Engineer: The target is a bacterial cupin type-1 domain-containing protein, possibly just one domain of it. The site combines strands with neighbouring loops, and the binder is a nanobody, numbered sequentially along its chain.

Target sequence: MDLTNLYDILTQSKVDENVGIKVEKLTGDNYFSFYVAEIAPQKYVRPHYHSKGNEIYQILEGNGLMKIGTVSLNKICWENEFNVKKGDCFTIVENKVHQLFNVDSQKLIAIFGCPASHLGNDRFFVE

Starting nanobody: DVQLQASGGGSVQAGGSLRLSCVASQNISDLIMLGWYRQVPGSQRERVALIVDSSPLYAGSVEGRFTISRDNAKNSIYLQMNNLKPEDSAVYYCRANRDDGYWGQGTQVTVSS

Predicted starting complex, target first:
């Protein structure tokens, strides 16, 4: 059993200067795993969805905008958006397209839990 | 990288209006995240207004009073600030995705009671 600290993992993670996003595994197995995401100011993740299983997010630092929608004919139909801040916790259900933006001048740090496949073969980018 | 230059600050009495401008060094039509932040000395910079994927996003303290807009033909972003309050006094900065990463000097807004 490995003990991990997300801040140590983020410090050791390589950042792609053009992307500005770190995603690292914290712990878990194929059925349930925890990850940390760090998004640089004015950066965002690519919109994507998963076909099986939910993702649960907890915002630890910063302020973001989460957009949620559905895919129809390989196009995104955005349905909702909401501000997320330190302490917020929410579920992204399967088949919902989501995109997280860092709208803050500071780093946005979140942890999220999901099946391990969401970081692999069950992740579908749209656009 | 896009370089951004903010201007249009000044002094105004409470209740007044100002319009800030931000001119980009190159075409901004494909930028999906751009807008304004502000900083009071001793505090962290805070979001004022952004355009995210064509929709405006305002801080609660300025909603209904400030309007962000963009003019792609002029490579410019604007912030129309109406009904200004002393608490709006700050240095205002413009930022965008794919900018050069520097905050610069910004433009000072001072609202007197």
């Amino acid at each position: 059993m490995d003990l991990t600290n997300l801040y140590d993992i983020l410090t050791q993670s390589k950042v792609d200067e053009n992307v500005g996003i770190k995603v690292e595994k914290l712990t878990g197995d194929n059925y349930f795993s925890f990850y940390v995401a760090e998004i640089a100011p004015q950066k965002y993740v690519r919109p994507h969805y998963h076909s099986k299983g939910n993702e649960i997010y907890q915002i630890l630092e910063g302020n973001g905008l989460m957009k949620i929608g559905t895919v129809s004919l390989n196009k995104i139909c955005w349905e909702n958006e909401f501000n997320v801040k330190k302490g917020d916790c929410f579920t992204i259900v399967e088949n919902k397209v989501h995109q997280l933006f860092n709208v803050d001048s500071q780093k946005l740090i979140a942890i999220f839990g999901c099946p391990a496949s969401h970081l692999g073969n069950d992740r579908f980018f749209v656009e | 990288d896009v370089q951004l230059q903010a201007s249009g600050g000044g002094s105004v009495q409470a209740g007044g209006s100002l319009r800030l401008s931000c001119v980009a060094s190159q075409n901004i039509s494909d930028l999906i995240m751009l807008g304004w932040y502000r900083q009071v000395p001793g505090s962290q910079r805070e979001r004022v207004a952004l355009i995210v994927d064509s929709s405006p996003l305002y801080a609660g303290s300025v909603e209904g009073r400030f309007t962000i807009s963009r003019d792609n033909a002029k490579n410019s972003i604007y912030l129309q600030m109406n009904n200004l309050k002393p608490e709006d006094s700050a240095v205002y900065y413009c930022r965008a995705n794919r900018d050069d990463g520097y905050w610069g000097q910004g433009t000072q807004v001072t609202v007197s009671s």

What does the starting interface look like?

Analyst: Every structure and binding effect here comes from prediction, not from a laboratory test. The nanobody's CDR1 and CDR2 cover the target's Tyr44, Leu65, Lys67, Phe101 and Val103. CDR3 meets the target's Gln42 and Tyr44, and the framework contacts its Gln42 and the loop from Val103 to Ser105.

Engineer: What does R95K, in the binder's CDR3, do?

Analyst: It is predicted to leave binding about the same. Arg95 packs against the target's Gln42 and hydrogen-bonds to it, while lysine keeps only the packing. That bond seems dispensable. The starting design remains the parent, the best so far.

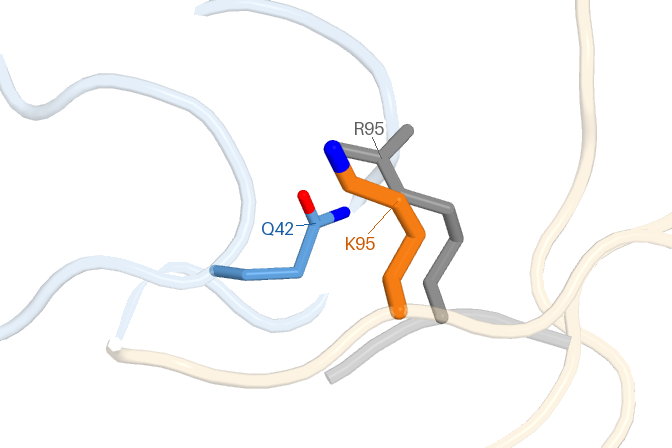
R95K beside the target's Gln42, with the old side chain gray, the new one orange and target residues blue. In every panel, a dashed line is a polar contact in that particular model; only those that persist from model to model count as bonds in the text.

Engineer: And M33S/V52F, in CDR1 and CDR2?

Analyst: The pair is predicted to weaken binding greatly. In the parent, Met33 lies against the target's Gln42 and Val103, and Val52 against its Leu65 and Phe101. The variant cannot be placed reliably. Serine may leave a gap or phenylalanine may crowd the surface, but the effects can't be separated. Neither is kept.

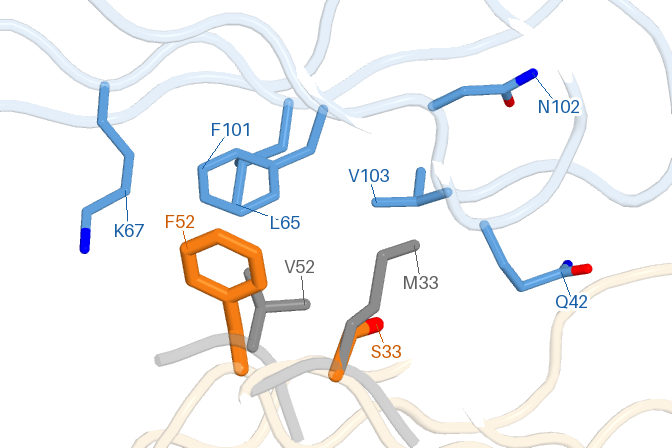
M33S/V52F laid onto the parent's pose, near the target's Gln42, Leu65, Phe101 and Val103.

Engineer: What about D53Y in CDR2?

Analyst: This is predicted to strengthen binding. Asp53 forms a salt bridge with the target's Lys67. Tyrosine instead packs against the target's Lys67, Trp78, Gln99 and Phe101, and hydrogen-bonds to Gln99. Covering this partly aromatic patch probably outweighs losing the charge pair and binder Met33's contact with target Val103. This becomes the parent.

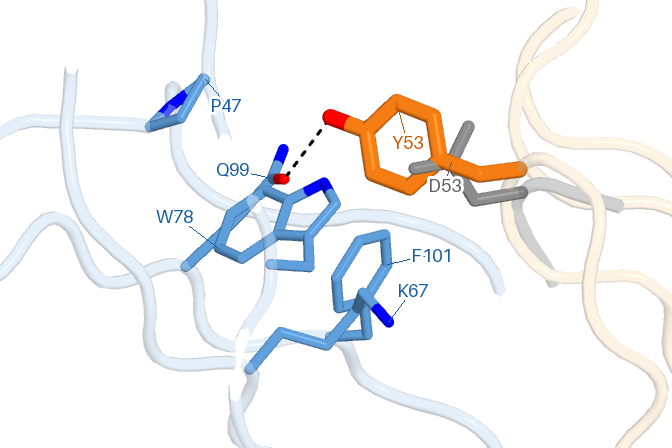
D53Y with the target's Lys67, Trp78, Gln99 and Phe101.

Engineer: How does R98Y in CDR3 fare?

Analyst: It is predicted to be harmless, but no help. Arg98 has no lasting target contact, and tyrosine only grazes the target's Lys43. The binder's Asn97 loses its contacts with target Lys43 and Tyr44, and its Trp103 shifts from target Ser105 to Gln42. The parent stays.

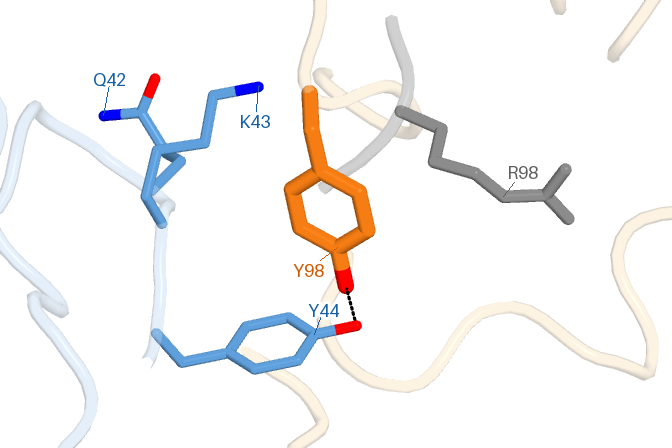
R98Y near the target's Gln42, Lys43 and Tyr44.

Engineer: Suppose we combine CDR1 and CDR3 mutations in M33F/D100E?

Analyst: A large weakening of binding is predicted. The parent's Met33 rests on the target's Gln42 and Phe101, while its Asp100 has no consistent contact. The variant has no trustworthy pose. Position 33 is the likelier cause, though this pair alone can't establish that.

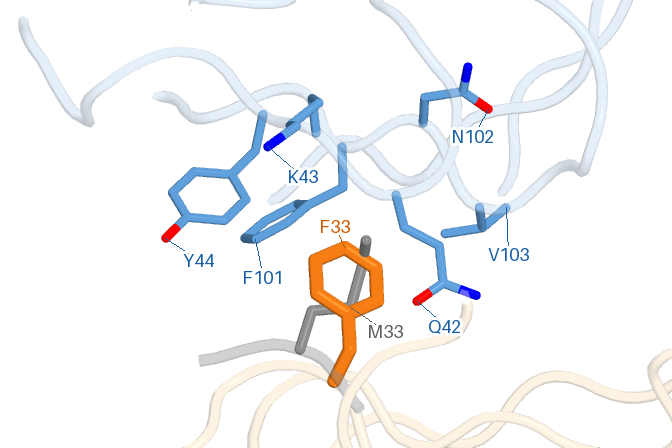
M33F from the paired variant, with the target's Gln42, Tyr44 and Phe101.

Engineer: And M33F alone?

Analyst: It too is predicted to be very harmful, so D100E isn't needed to explain the loss. Again the pose is uncertain. Methionine can bend to fit against the target's Gln42 and Phe101, where a rigid ring plausibly cannot. Met33 stays.

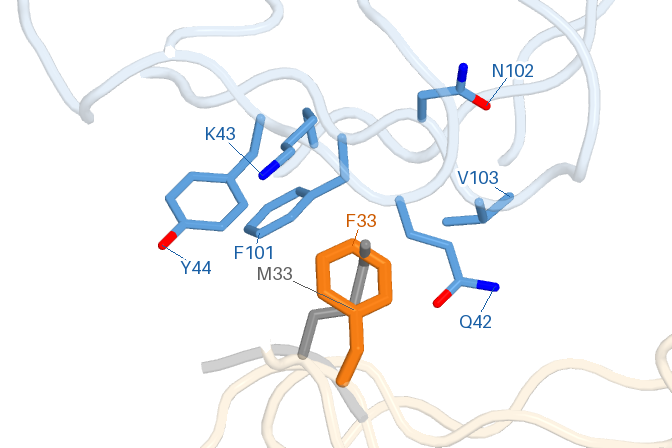
M33F among the target's Gln42, Tyr44, Phe101 and Val103.

Engineer: What happens with R95P in CDR3?

Analyst: Proline is predicted to be helpful. It gives up arginine's hydrogen bond to the target's Gln42 but keeps the packing, and the binder's Trp103 now also meets Gln42. Lysine drops the same bond without a gain, so proline's compact shape or its restraint of the backbone may be responsible. The parent now carries D53Y/R95P.

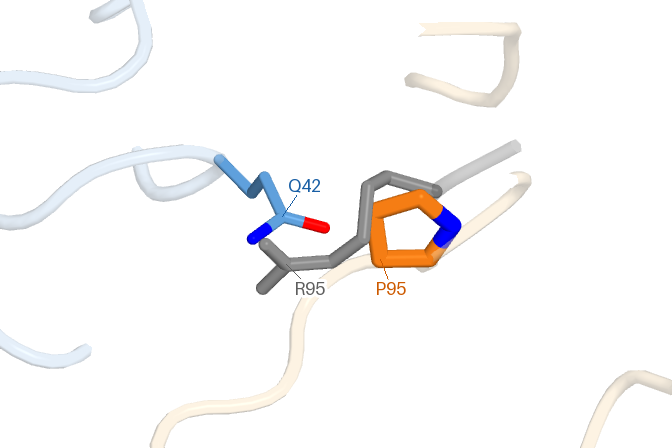
R95P next to the target's Gln42.

Engineer: What about L50F in CDR2?

Analyst: It is predicted to weaken binding severely. Leu50 sits against the target's Val103, which phenylalanine hardly reaches despite its size. The binder's Tyr37 gains a hydrogen bond to the backbone of target Asp104, while its Asn97 loses one to target Lys43. The ring probably fits this spot poorly, and Leu50 is retained.

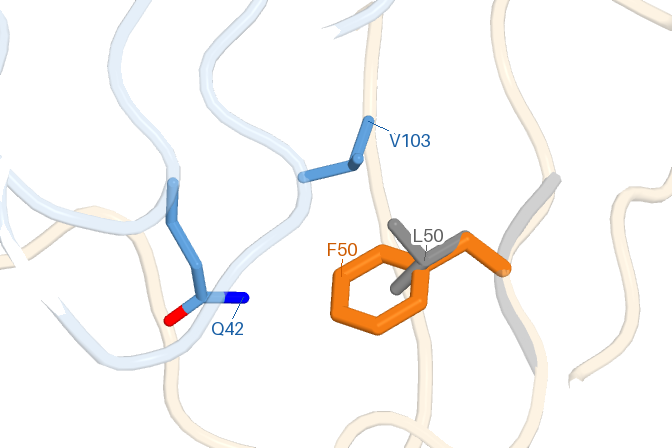
L50F with the target's Gln42 and Val103.

Engineer: Does S54D, also in CDR2, matter?

Analyst: No real change in binding is predicted. Neither serine nor aspartate keeps in contact with the target, so the new charge apparently has no partner. The parent keeps Ser54.

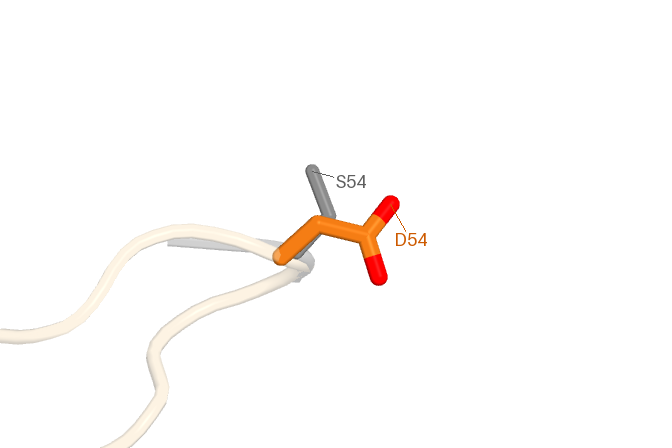
S54D, with no target residue close enough to be drawn.

Engineer: How about I32W/P95Y, in CDR1 and CDR3?

Analyst: Together they are predicted to be harmful. Ile32 packs on the target's Tyr44 and Phe101, and tryptophan adds Gln42. Tyr95 meets Gln42 as proline does. Elsewhere, the binder's Arg47 gains a salt bridge to target Asp104 and its Met33 slides from target Phe101 to Val103. The binder's Asn97 and Trp103 lose contacts with target Lys43 and Gln42, respectively. The added bulk may shift the interface, but neither mutation can be singled out, and both are dropped.

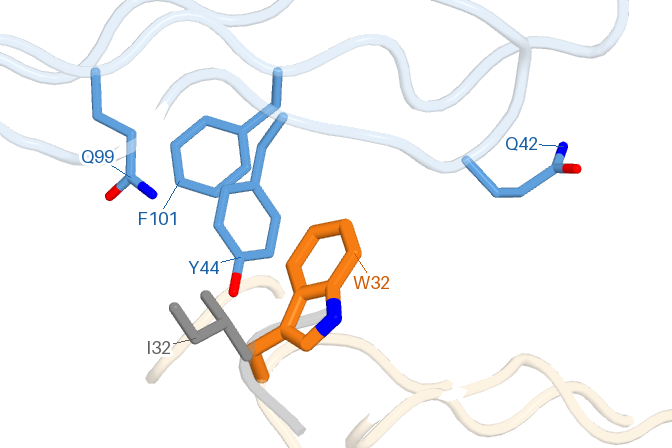
I32W from the paired variant, with the target's Gln42, Tyr44, Gln99 and Phe101.

Engineer: Back in CDR2, what does Y53N do?

Analyst: It is predicted to weaken binding. Asparagine still touches the target's Lys67 but loses tyrosine's contacts with Trp78, Gln99 and Phe101. The binder's Asn97 and Trp103 also lose their contacts with target Lys43 and Gln42, respectively. The side chain seems too short to span the patch, so Tyr53 stays.

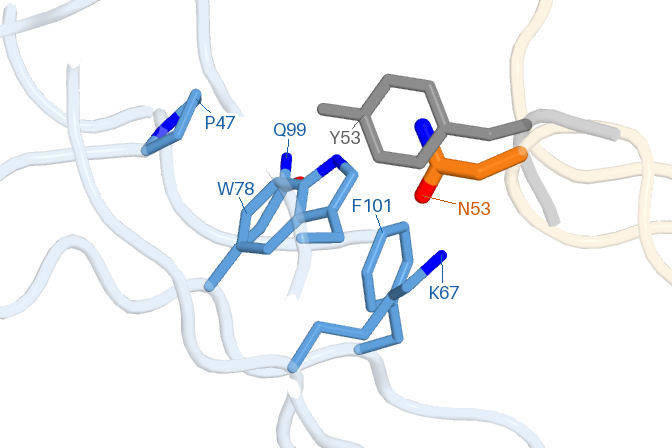
Y53N facing the target's Lys67, Trp78, Gln99 and Phe101.

Engineer: And M33F on the present parent, with Pro95 in place?

Analyst: The prediction is once more a large loss of binding. Met33 here nestles against the target's Gln42, Tyr44 and Phe101, and with phenylalanine no dependable pose emerges. Proline at 95 apparently does nothing to accommodate the ring.

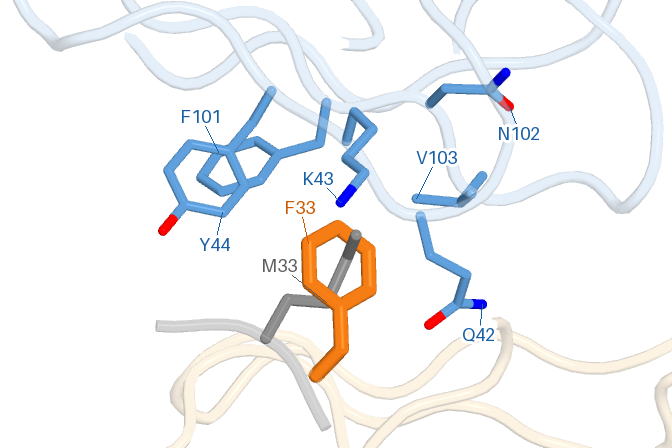
M33F beside the target's Gln42, Tyr44 and Phe101.

Engineer: What about A96P in CDR3?

Analyst: This proline is predicted to be harmful. Neither it nor alanine holds a steady target contact, so contacts don't explain the result. Proline restricts the backbone and removes its amide hydrogen, which may not suit this position. Ala96 remains.

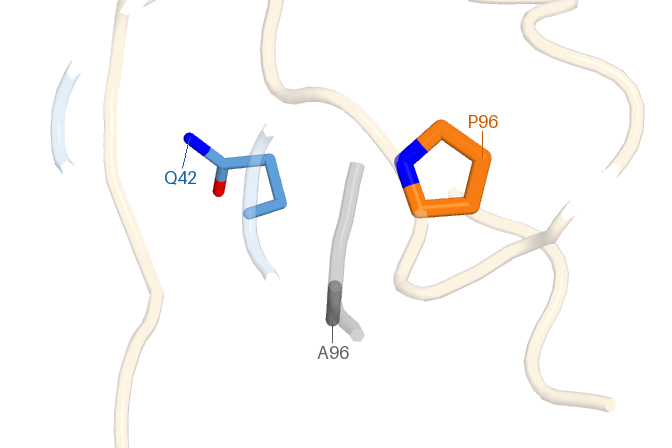
A96P near the target's Gln42.

Engineer: How does Y53Q in CDR2 compare with the parent?

Analyst: Glutamine is predicted to weaken binding. It packs against the target's Lys67 and hydrogen-bonds to it, but gives up Trp78, Gln99 and Phe101. As with aspartate and asparagine, engaging Lys67 alone appears to be worth less than covering the wider patch. The parent is unchanged.

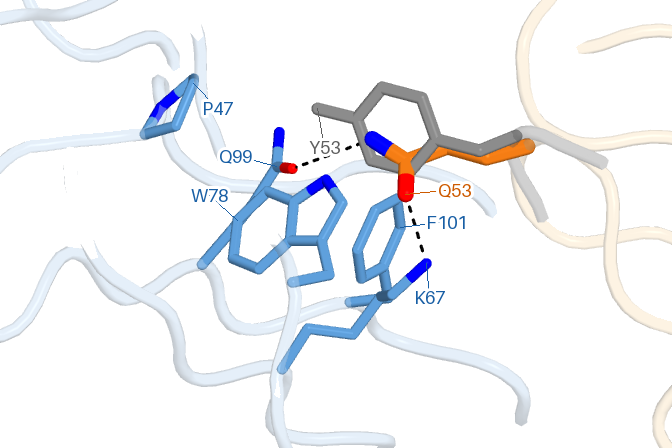
Y53Q with the target's Lys67, Trp78, Gln99 and Phe101.

Engineer: And V52I, next door?

Analyst: It is predicted to be harmless, with no clear gain. Valine contacts the target's Leu65 and Phe101, and isoleucine only Phe101. A slightly larger branched aliphatic side chain seems tolerated, but Val52 stays.

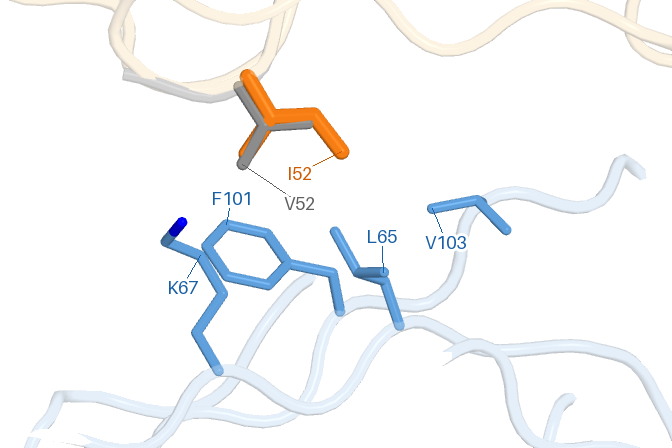
V52I near the target's Leu65, Lys67, Phe101 and Val103.

Engineer: What does L50E in CDR2 do?

Analyst: It is predicted to be highly harmful. The parent's Leu50 makes a hydrophobic contact with the target's Val103, and the variant's placement is uncertain. Glutamate would put a charge against that nonpolar side chain, near the target's acidic Asp104. Taken with L50F, this suggests that both shape and hydrophobicity matter, and leucine is kept.

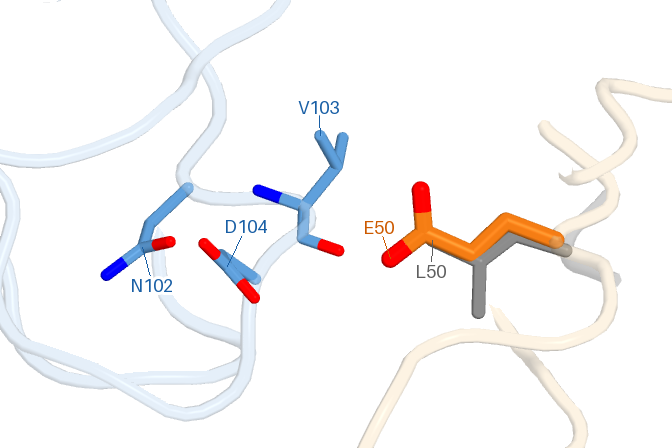
L50E laid onto the parent's pose, by the target's Asn102, Val103 and Asp104.

Engineer: What about I32H/Y53R, in CDR1 and CDR2?

Analyst: The pair is predicted to strengthen binding. His32 keeps isoleucine's packing on the target's Tyr44 and Phe101 and adds Pro47. It also hydrogen-bonds to target Gln99 and Glu127, and through its backbone to Tyr44. Arg53 preserves tyrosine's packing on target Lys67, Trp78 and Phe101 and the hydrogen bond to Gln99, and adds a salt bridge to Glu127. The binder's Trp103 picks up target Pro41.

Both new side chains can pack while offering polar groups, which probably suits this mixed surface. Neither is tested alone, so the credit is shared, and both enter the parent.

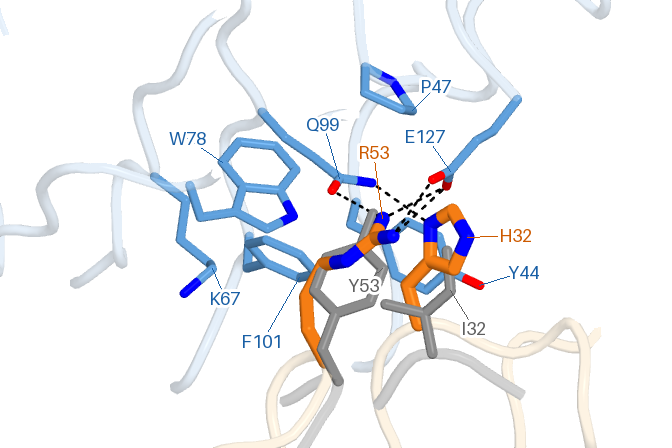
I32H/Y53R with the target's Tyr44, Pro47, Lys67, Trp78, Gln99, Phe101 and Glu127.

Engineer: And V52Y in CDR2?

Analyst: Binding is predicted to weaken sharply. Tyrosine keeps valine's contact with the target's Phe101, trades Leu65 for Tyr44 and hydrogen-bonds to Gln99. Meanwhile the binder's His32 loses its hydrogen bonds to target Tyr44 and Gln99 and its packing on Pro47. The ring seems to compete with His32 for space, and new contacts from the binder's Met33, Pro95 and Trp103 don't compensate. Val52 is retained.

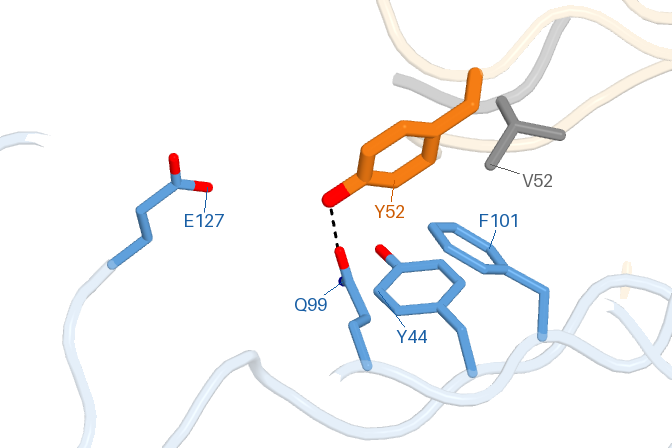
V52Y with the parent laid onto the variant's pose, near the target's Tyr44, Gln99, Phe101 and Glu127.

Engineer: Which design comes out best overall?

Analyst: The one carrying I32H/D53R/R95P relative to the start. It is predicted to bind far more strongly than the starting nanobody, and its modelled interface is confident.

Final nanobody: DVQLQASGGGSVQAGGSLRLSCVASQNISDLHMLGWYRQVPGSQRERVALIVRSSPLYAGSVEGRFTISRDNAKNSIYLQMNNLKPEDSAVYYCPANRDDGYWGQGTQVTVSS

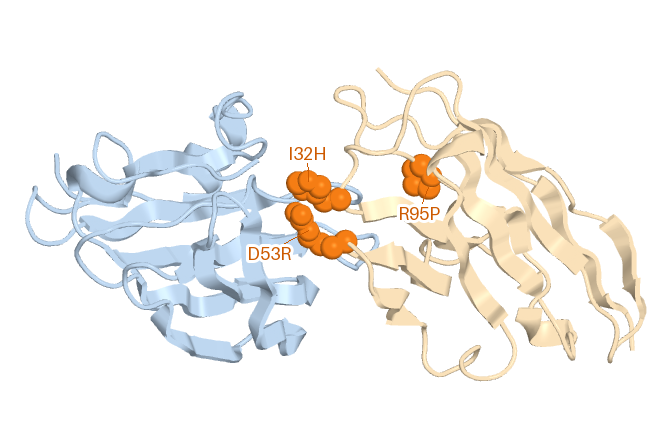
The whole final complex, with the target pale blue, the binder pale orange and the side chains that differ from the start as orange spheres.

Engineer: So what does this target want from a binder?

Analyst: The predictions favor a snug hydrophobic centre with polar contacts around it. On the binder, that centre has a flexible Met33 against the target's Gln42, Tyr44 and Phe101, Leu50 against its Val103, and valine or isoleucine at 52 against its Phe101.

Binder position 53 does best with a side chain that spans the target's Lys67, Trp78, Gln99 and Phe101. Tyrosine serves, and arginine paired with His32 does better, with both residues reaching target Glu127. Proline is favored at binder position 95, against target Gln42. In the final model, the binder's Ala96 through Asp99 line the target's Gln42 to Tyr44 loop, while its framework Tyr37, Arg45 and Arg47 hold target Val103 and Ser105.

The predictions argue against aromatic rings at binder positions 33, 50 and 52, glutamate at 50, proline at 96, and shorter polar residues at 53 that reach only the target's Lys67.